Designing a minibinder for a Bacillales Nudix hydrolase domain

The binder covers a largely helical surface near the C-terminal end of a Nudix hydrolase domain-containing protein from Bacillales. Nonpolar side chains mingle there with amides, and charged residues lie around the rim. All structures and changes in binding described here come from prediction, not experiment.

Target sequence: MTQNGFVLVASVSIFNDDKVLIIKENKPTAIDKWNFPSGHVENGEDILYSAQREVKEETGFDVKLIGTTGVYNFVSSTNHQVILFHFVGEVTGGYLNLEEDGISDSKWIKVNELVTFENKDLREPSVMMQIINNLLQEKIHPISVYNEQLI

Starting binder, 91 residues: SLEIFDRMSAEELERYASRFYSGEDAALLVKLAREPEKLTPADASAIFRILYGGSMRSDSPEAELVKKYLRMKLAEYFEKNSAFLRRMRRR

Modelled complex:
Amino acid sequence: MTQNGFVLVASVSIFNDDKVLIIKENKPTAIDKWNFPSGHVENGEDILYSAQREVKEETGFDVKLIGTTGVYNFVSSTNHQVILFHFVGEVTGGYLNLEEDGISDSKWIKVNELVTFENKDLREPSVMMQIINNLLQEKIHPISVYNEQLI
Amino acid sequence: SLEIFDRMSAEELERYASRFYSGEDAALLVKLAREPEKLTPADASAIFRILYGGSMRSDSPEAELVKKYLRMKLAEYFEKNSAFLRRMRRR
């Protein structure tokens, strides 16, 4: 564990009608926990591209990013300071494929039904509930708040 | 067992909730359960913070049961009242 660096994460709530996709993580640090598709922004990688790449890797879906609920700042279960960029997406292609290590299941669920989930079932309950509240309250901003990556 | 809360009067539910939440928080939670049509968006955000932000003063089985009931009421509130959900259904 390092205490000297921030971890940058991109996360996507993918919608089909009023249902959002969640994935079940089964990793040493998160056994049988639900999460939104997410992963690290890699060095040199565009943030919006990172979000789409993580969705493809974890779910098999191609997505179009249609909005953002903004930026979240929290301390993870592994004691890293995380800056998470959250996006709203819709499927544009691909097929469900959960072959990435540490992803054991997926589920389409009405986003308001996630309000009833217990903290023990969620990878990062505090930030996930903040995201869910922002979605349900329509605190969603244009994707254009993200500027082009500078070369 | 969550049906017992539906059978309580608003006053009874408020007394029950007041065992575990501040009086102001309990009043707002009862408004969710009994008069959801009177909630504002700011009220809904406050209820979210109350139910997920650690405002509850106890983790007894009784406290957990009423919290579960109120989270279900919050989910029902958004099912009926979220403009976002209505918009996504039409896409």

Every edit is made in the binder, and each mutant is compared with the incumbent, the best design so far.

Q: Binder Phe78 rests on target Leu136 and Gln137, while Glu79 forms a salt bridge with target Lys110 and a hydrogen bond with Asn112. How do Phe78 to Leu and Glu79 to Met fare together?

A: The mutant scores below the incumbent. Leu78 lies against target Val115 and Leu136, but Met79 only grazes Asn112. Losing the glutamate's polar contacts may matter, though the edits cannot be separated.

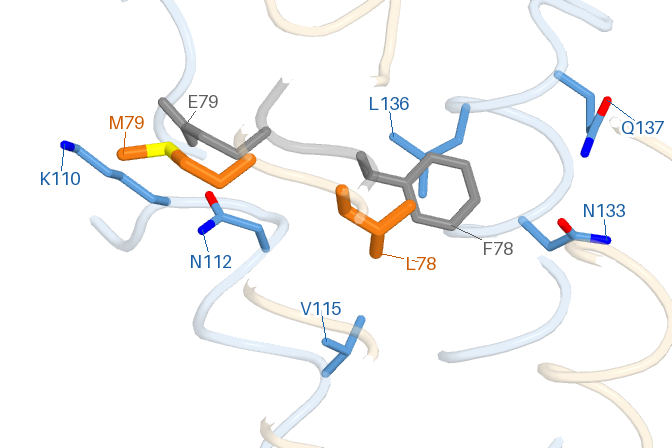
Phe78 to Leu and Glu79 to Met near target Lys110, Asn112 and Leu136, with old side chains gray, new ones orange and target residues blue. The close-ups each come from a single predicted structure, whose polar contacts are dashed; the text goes by what most predictions agree on, which may be fewer bonds.

Q: Binder Arg71 skims target residues 115 to 119, and Phe78 covers Leu136 and Gln137. What follows from Arg71 to Ala with Phe78 to Glu?

A: This pair is far inferior by the score. Ala71 hardly reaches the target, and Glu78 hydrogen-bonds to target Gln137 but puts a charge against Leu136. That mismatch is one plausible cost.

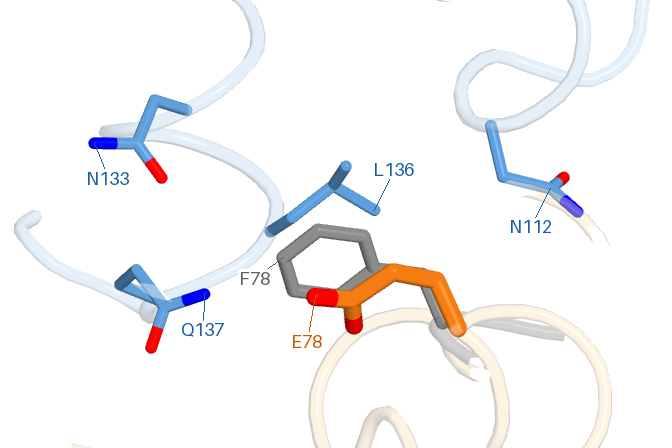
Phe78 to Glu beside target Leu136 and Gln137.

Q: What about Glu79 to Leu alone, at the position that pairs with target Lys110 and Asn112?

A: It scores below the incumbent. Leu79 touches target Asn112 but forms neither the salt bridge nor the hydrogen bond, which suggests that this spot favors a charged partner.

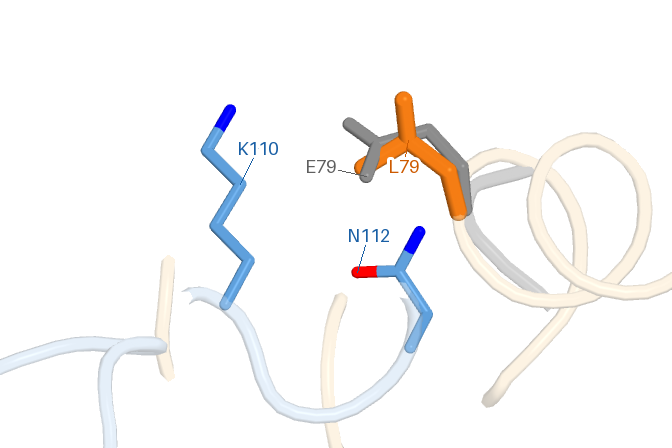
Glu79 to Leu beside target Lys110 and Asn112.

Q: Binder Leu85, in helix 6, nestles against target Val111, Asn112 and Leu136. What does Leu85 to Tyr do?

A: The mutant scores far below the incumbent, despite new hydrogen bonds to target Val111 and Asn112. The ring lies toward Asp18 and Lys110 and leaves Leu136, so it is probably too bulky for leucine's nonpolar niche.

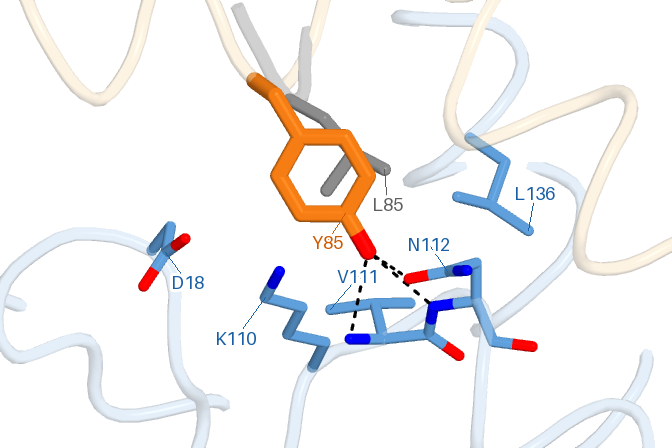
Leu85 to Tyr among target Asp18, Lys110, Val111, Asn112 and Leu136.

Q: In binder helix 4, Ser45 hydrogen-bonds to target Gln137, and Phe48 sits on Val115, Met129, Ile132 and Asn133. How do Ser45 to Gly and Phe48 to Tyr compare?

A: By the score, they are far inferior. Gly45 loses the hydrogen bond, while Tyr48 bonds to the backbone of target Met129 but gives up Val115 and Ile132. Either loss could contribute, as could glycine's tendency to loosen helices.

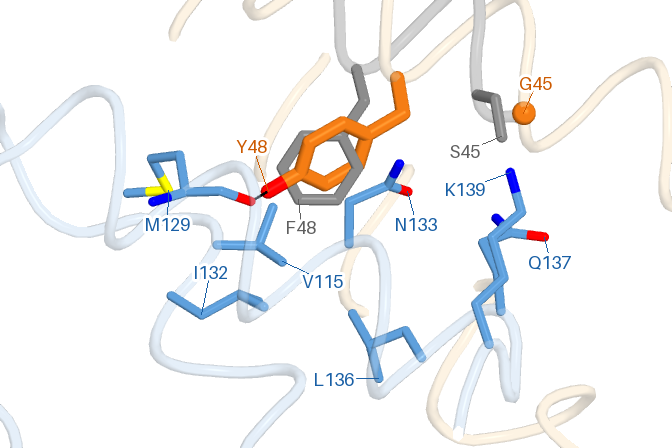
Ser45 to Gly and Phe48 to Tyr near target Val115, Met129, Ile132 and Gln137.

Q: Binder Glu79 and Arg87 form salt bridges with target Lys110 and Glu138, respectively. What comes of Glu79 to Gln with Arg87 to Tyr?

A: The result scores far below the incumbent. Gln79 only brushes its partners, and Tyr87 lies on target Glu138 and Ile140 while bonding to the Ile66 backbone. These contacts apparently cannot replace the two charge pairs.

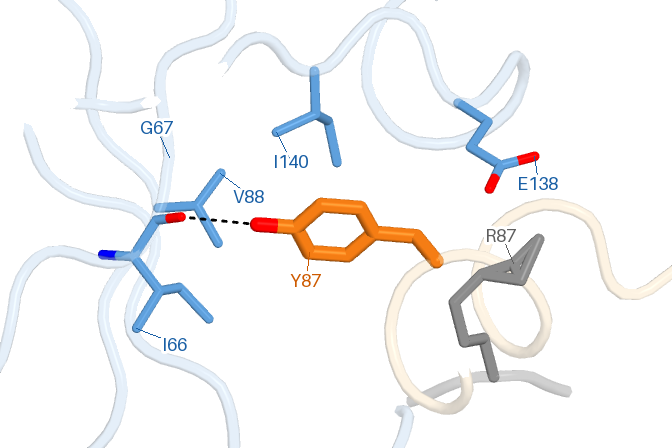
Arg87 to Tyr near target Ile66, Glu138 and Ile140, with the old binder laid onto the new pose.

Q: Binder Ser45 offers its hydroxyl to target Gln137. What is the effect of Ser45 to Thr?

A: The mutant scores above the incumbent and replaces it, so Thr45 carries forward. Threonine hydrogen-bonds to both Asn133 and Gln137 of the target, perhaps because its extra methyl group steadies the hydroxyl between them.

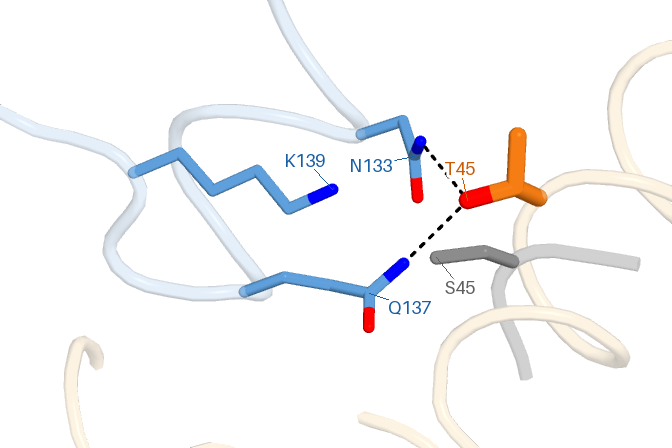
Ser45 to Thr near target Asn133 and Gln137.

Q: Binder Leu74 leans on target Val115, and Arg89 forms a salt bridge with target Asp18. How do Leu74 to Asn and Arg89 to Glu fare?

A: They are far inferior by the score, and the mutant cannot be placed on the target with confidence. Contacts therefore offer no explanation, although a polar group beside Val115 and an acid facing Asp18 could both be unfavorable.

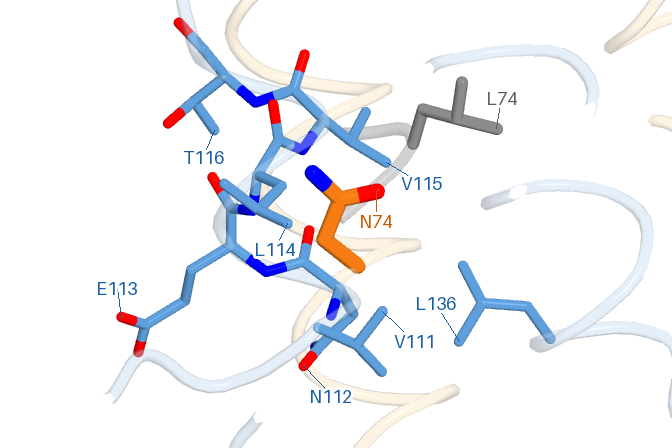
Leu74 to Asn near target Val115, with the mutant laid onto the earlier design's pose.

Q: Binder Phe84 spans target Phe15, Leu135, Leu136, Glu138 and Ile140. What happens with Phe84 to Leu?

A: It scores below the incumbent. Leu84 keeps these neighbors except Leu136, and probably fills the broad, mostly nonpolar patch less completely than a ring does.

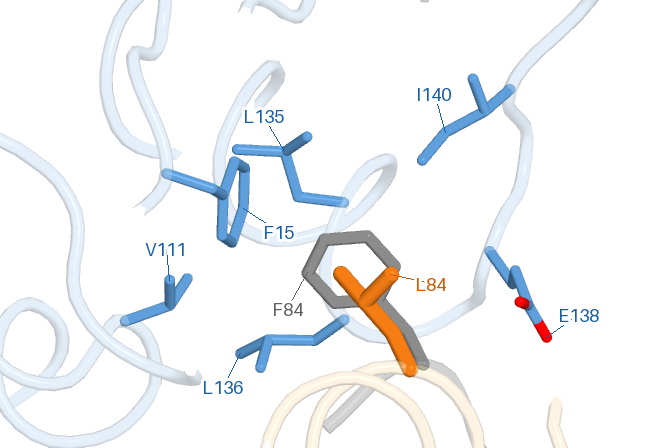
Phe84 to Leu among target Phe15, Leu135, Leu136 and Ile140.

Q: Binder Thr45 bonds to target Asn133 and Gln137, and Phe84 fills the patch beside target Phe15. What about Thr45 to Ser with Phe84 to Val?

A: This mutant scores far below the incumbent. Ser45 loses the bond to Asn133, and Val84 scarcely reaches the patch. Serine was already the poorer choice, and the short valine likely adds to the cost.

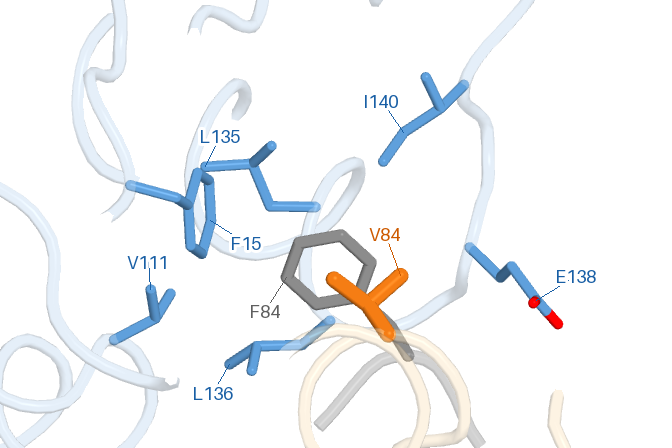
Phe84 to Val near target Phe15, Leu135, Glu138 and Ile140.

Q: With binder Phe84 on that same patch and Arg89 paired with target Asp18, what do Phe84 to Leu and Arg89 to Pro yield?

A: The combination is inferior by the score. Leu84 now rests on target Phe15 and Val111, and Pro89 makes no lasting contact. Leu84 alone also fell short, so the proline's share is unclear.

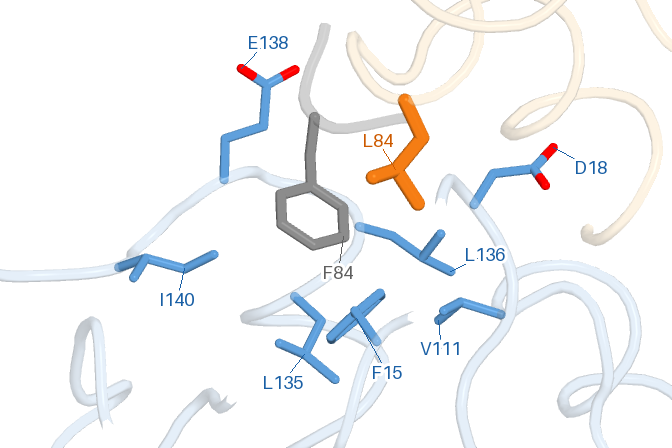
Phe84 to Leu near target Phe15, Val111 and Leu135.

Q: Binder Phe48 contacts target Val115, Met129, Ile132 and Asn133. Tyr52 also lies on Val115 and Met129, bonding to the backbone of target Val115 and Phe117. How do Phe48 to Met and Tyr52 to His fare?

A: Superior by the score, this mutant becomes the incumbent, and both edits carry forward. Met48 keeps the old neighbors except Ile132. His52 retains its packing and the Val115 bond, loses the Phe117 bond, and adds a backbone hydrogen bond with target Asn119. A flexible chain beside a smaller ring may fit better, but neither edit can be credited alone.

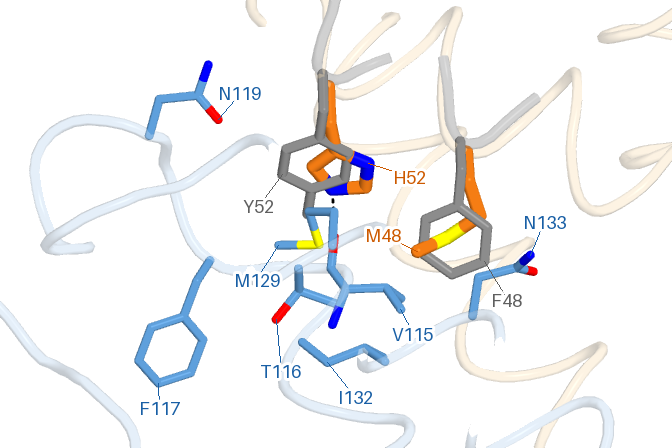
Phe48 to Met and Tyr52 to His near target Val115, Asn119 and Met129.

Q: Binder Arg71 now bonds to the backbone of target Phe117, and Phe78 still covers Leu136 and Gln137. What follows from Arg71 to Lys with Phe78 to His?

A: The mutant scores about level with the incumbent, which stays. Lys71 keeps the bond and touches target Thr116, while His78 retains Leu136. Each seems to preserve the old residue's main role.

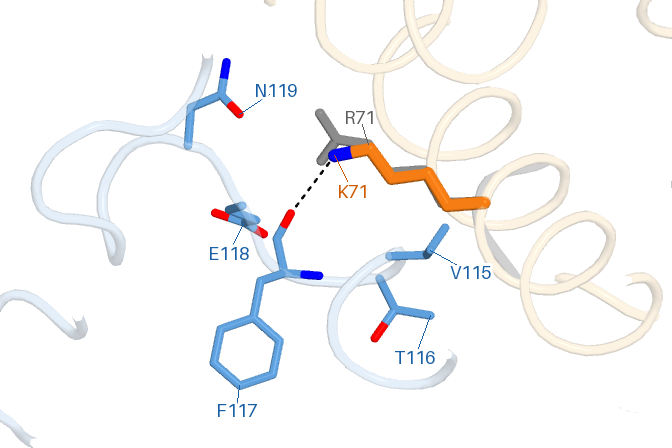
Arg71 to Lys near target Thr116 and Phe117.

Q: Binder Thr45 links target Asn133 and Gln137, while Met72 grazes Thr116. What do Thr45 to Tyr and Met72 to Tyr do?

A: The score is little changed, and neither edit is kept. Tyr45 lies on target Gln130 and Asn133, and Tyr72 on Thr116. Added packing may offset the lost hydrogen bonds.

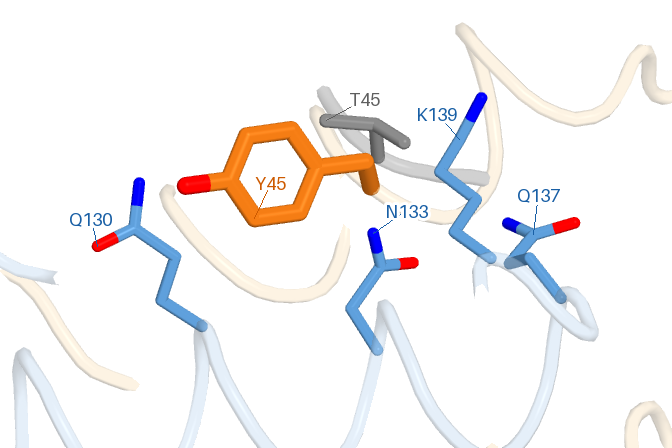
Thr45 to Tyr near target Gln130, Asn133 and Gln137.

Q: Binder Ala44 skims target Asn133 and Gln137, and Leu85 sits against Val111, Asn112 and Leu136. How do Ala44 to Asn and Leu85 to Ile compare?

A: They score on a par with the incumbent and are not retained. Asn44 adds a hydrogen bond to target Gln137. Ile85 keeps leucine's neighbors, probably because it matches leucine in size and nonpolar character.

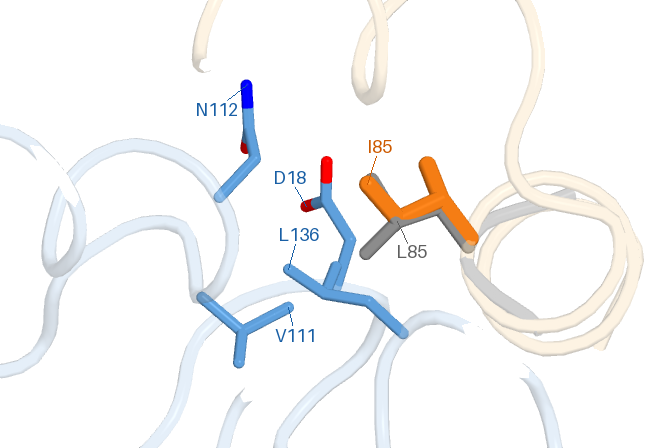
Leu85 to Ile among target Val111, Asn112 and Leu136.

Q: Binder Lys68, in helix 5, has no persistent target contact. What is the effect of Lys68 to Ala?

A: By the score it is roughly equal, so the incumbent stands. Ala68 also stays clear of the target, which likely explains the indifference.

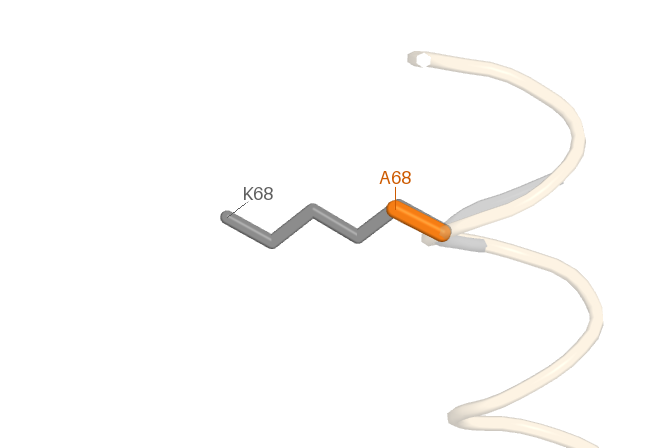
Lys68 to Ala, with no target residue near enough to draw.

Q: Binder Ala83 just brushes target Glu138. What comes of Ala83 to Arg?

A: It scores about the same and is not adopted. Arg83 also only brushes Glu138 and forms no salt bridge, so nearby opposite charge seems insufficient by itself.

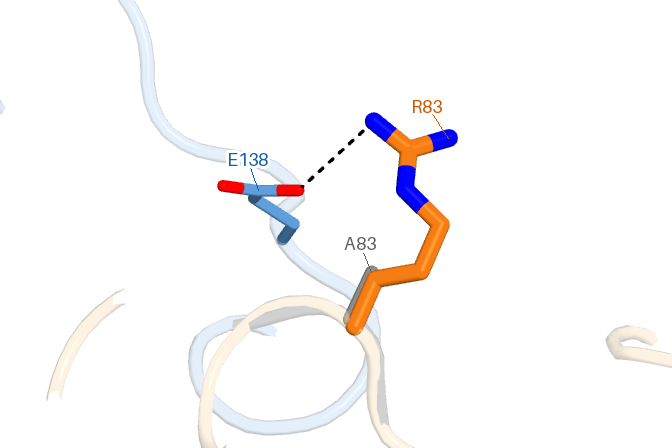
Ala83 to Arg beside target Glu138.

The best design overall carries Ser45 to Thr, Phe48 to Met and Tyr52 to His. It scores far above the starting binder, and its interface is predicted with confidence.

Final binder: SLEIFDRMSAEELERYASRFYSGEDAALLVKLAREPEKLTPADATAIMRILHGGSMRSDSPEAELVKKYLRMKLAEYFEKNSAFLRRMRRR

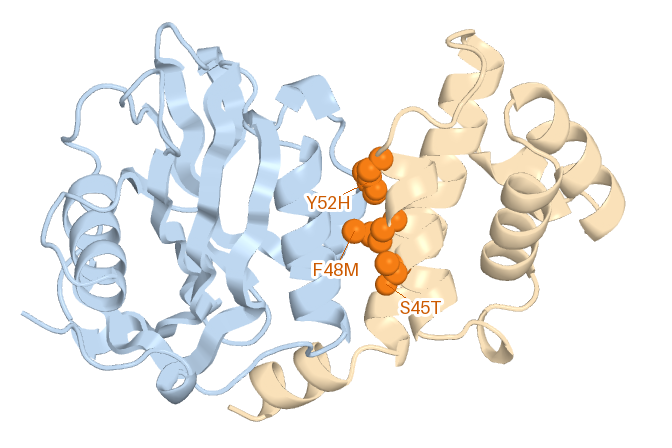
The whole final complex, with the target pale blue, the binder pale orange and side chains that differ from the start as orange spheres.

The predictions favor a binder that covers this target's nonpolar patches with well-sized side chains. Binder position 84 prefers phenylalanine beside target Phe15 and Ile140, while position 85 suits leucine or isoleucine against Val111 and Leu136. Leu74 covers target Val115, and position 78 appears to accept phenylalanine or histidine over Leu136. In helix 4, the favored set is Thr45, bonding to target Asn133 and Gln137, with Met48 and His52 together over Val115 and Met129.

At the rim, the predictions favor keeping binder Glu79 opposite target Lys110. Arg87 opposite target Glu138 and Arg89 opposite Asp18 also look worth keeping, though neither was edited alone. Binder positions 68 and 83 seem tolerant. The choices to avoid are an uncharged residue at 79, a smaller side chain at 84 and tyrosine at 85. Less certainly, because they came only in paired edits, the same goes for glycine at 45, tyrosine at 48, asparagine at 74 and glutamate at 78 or 89.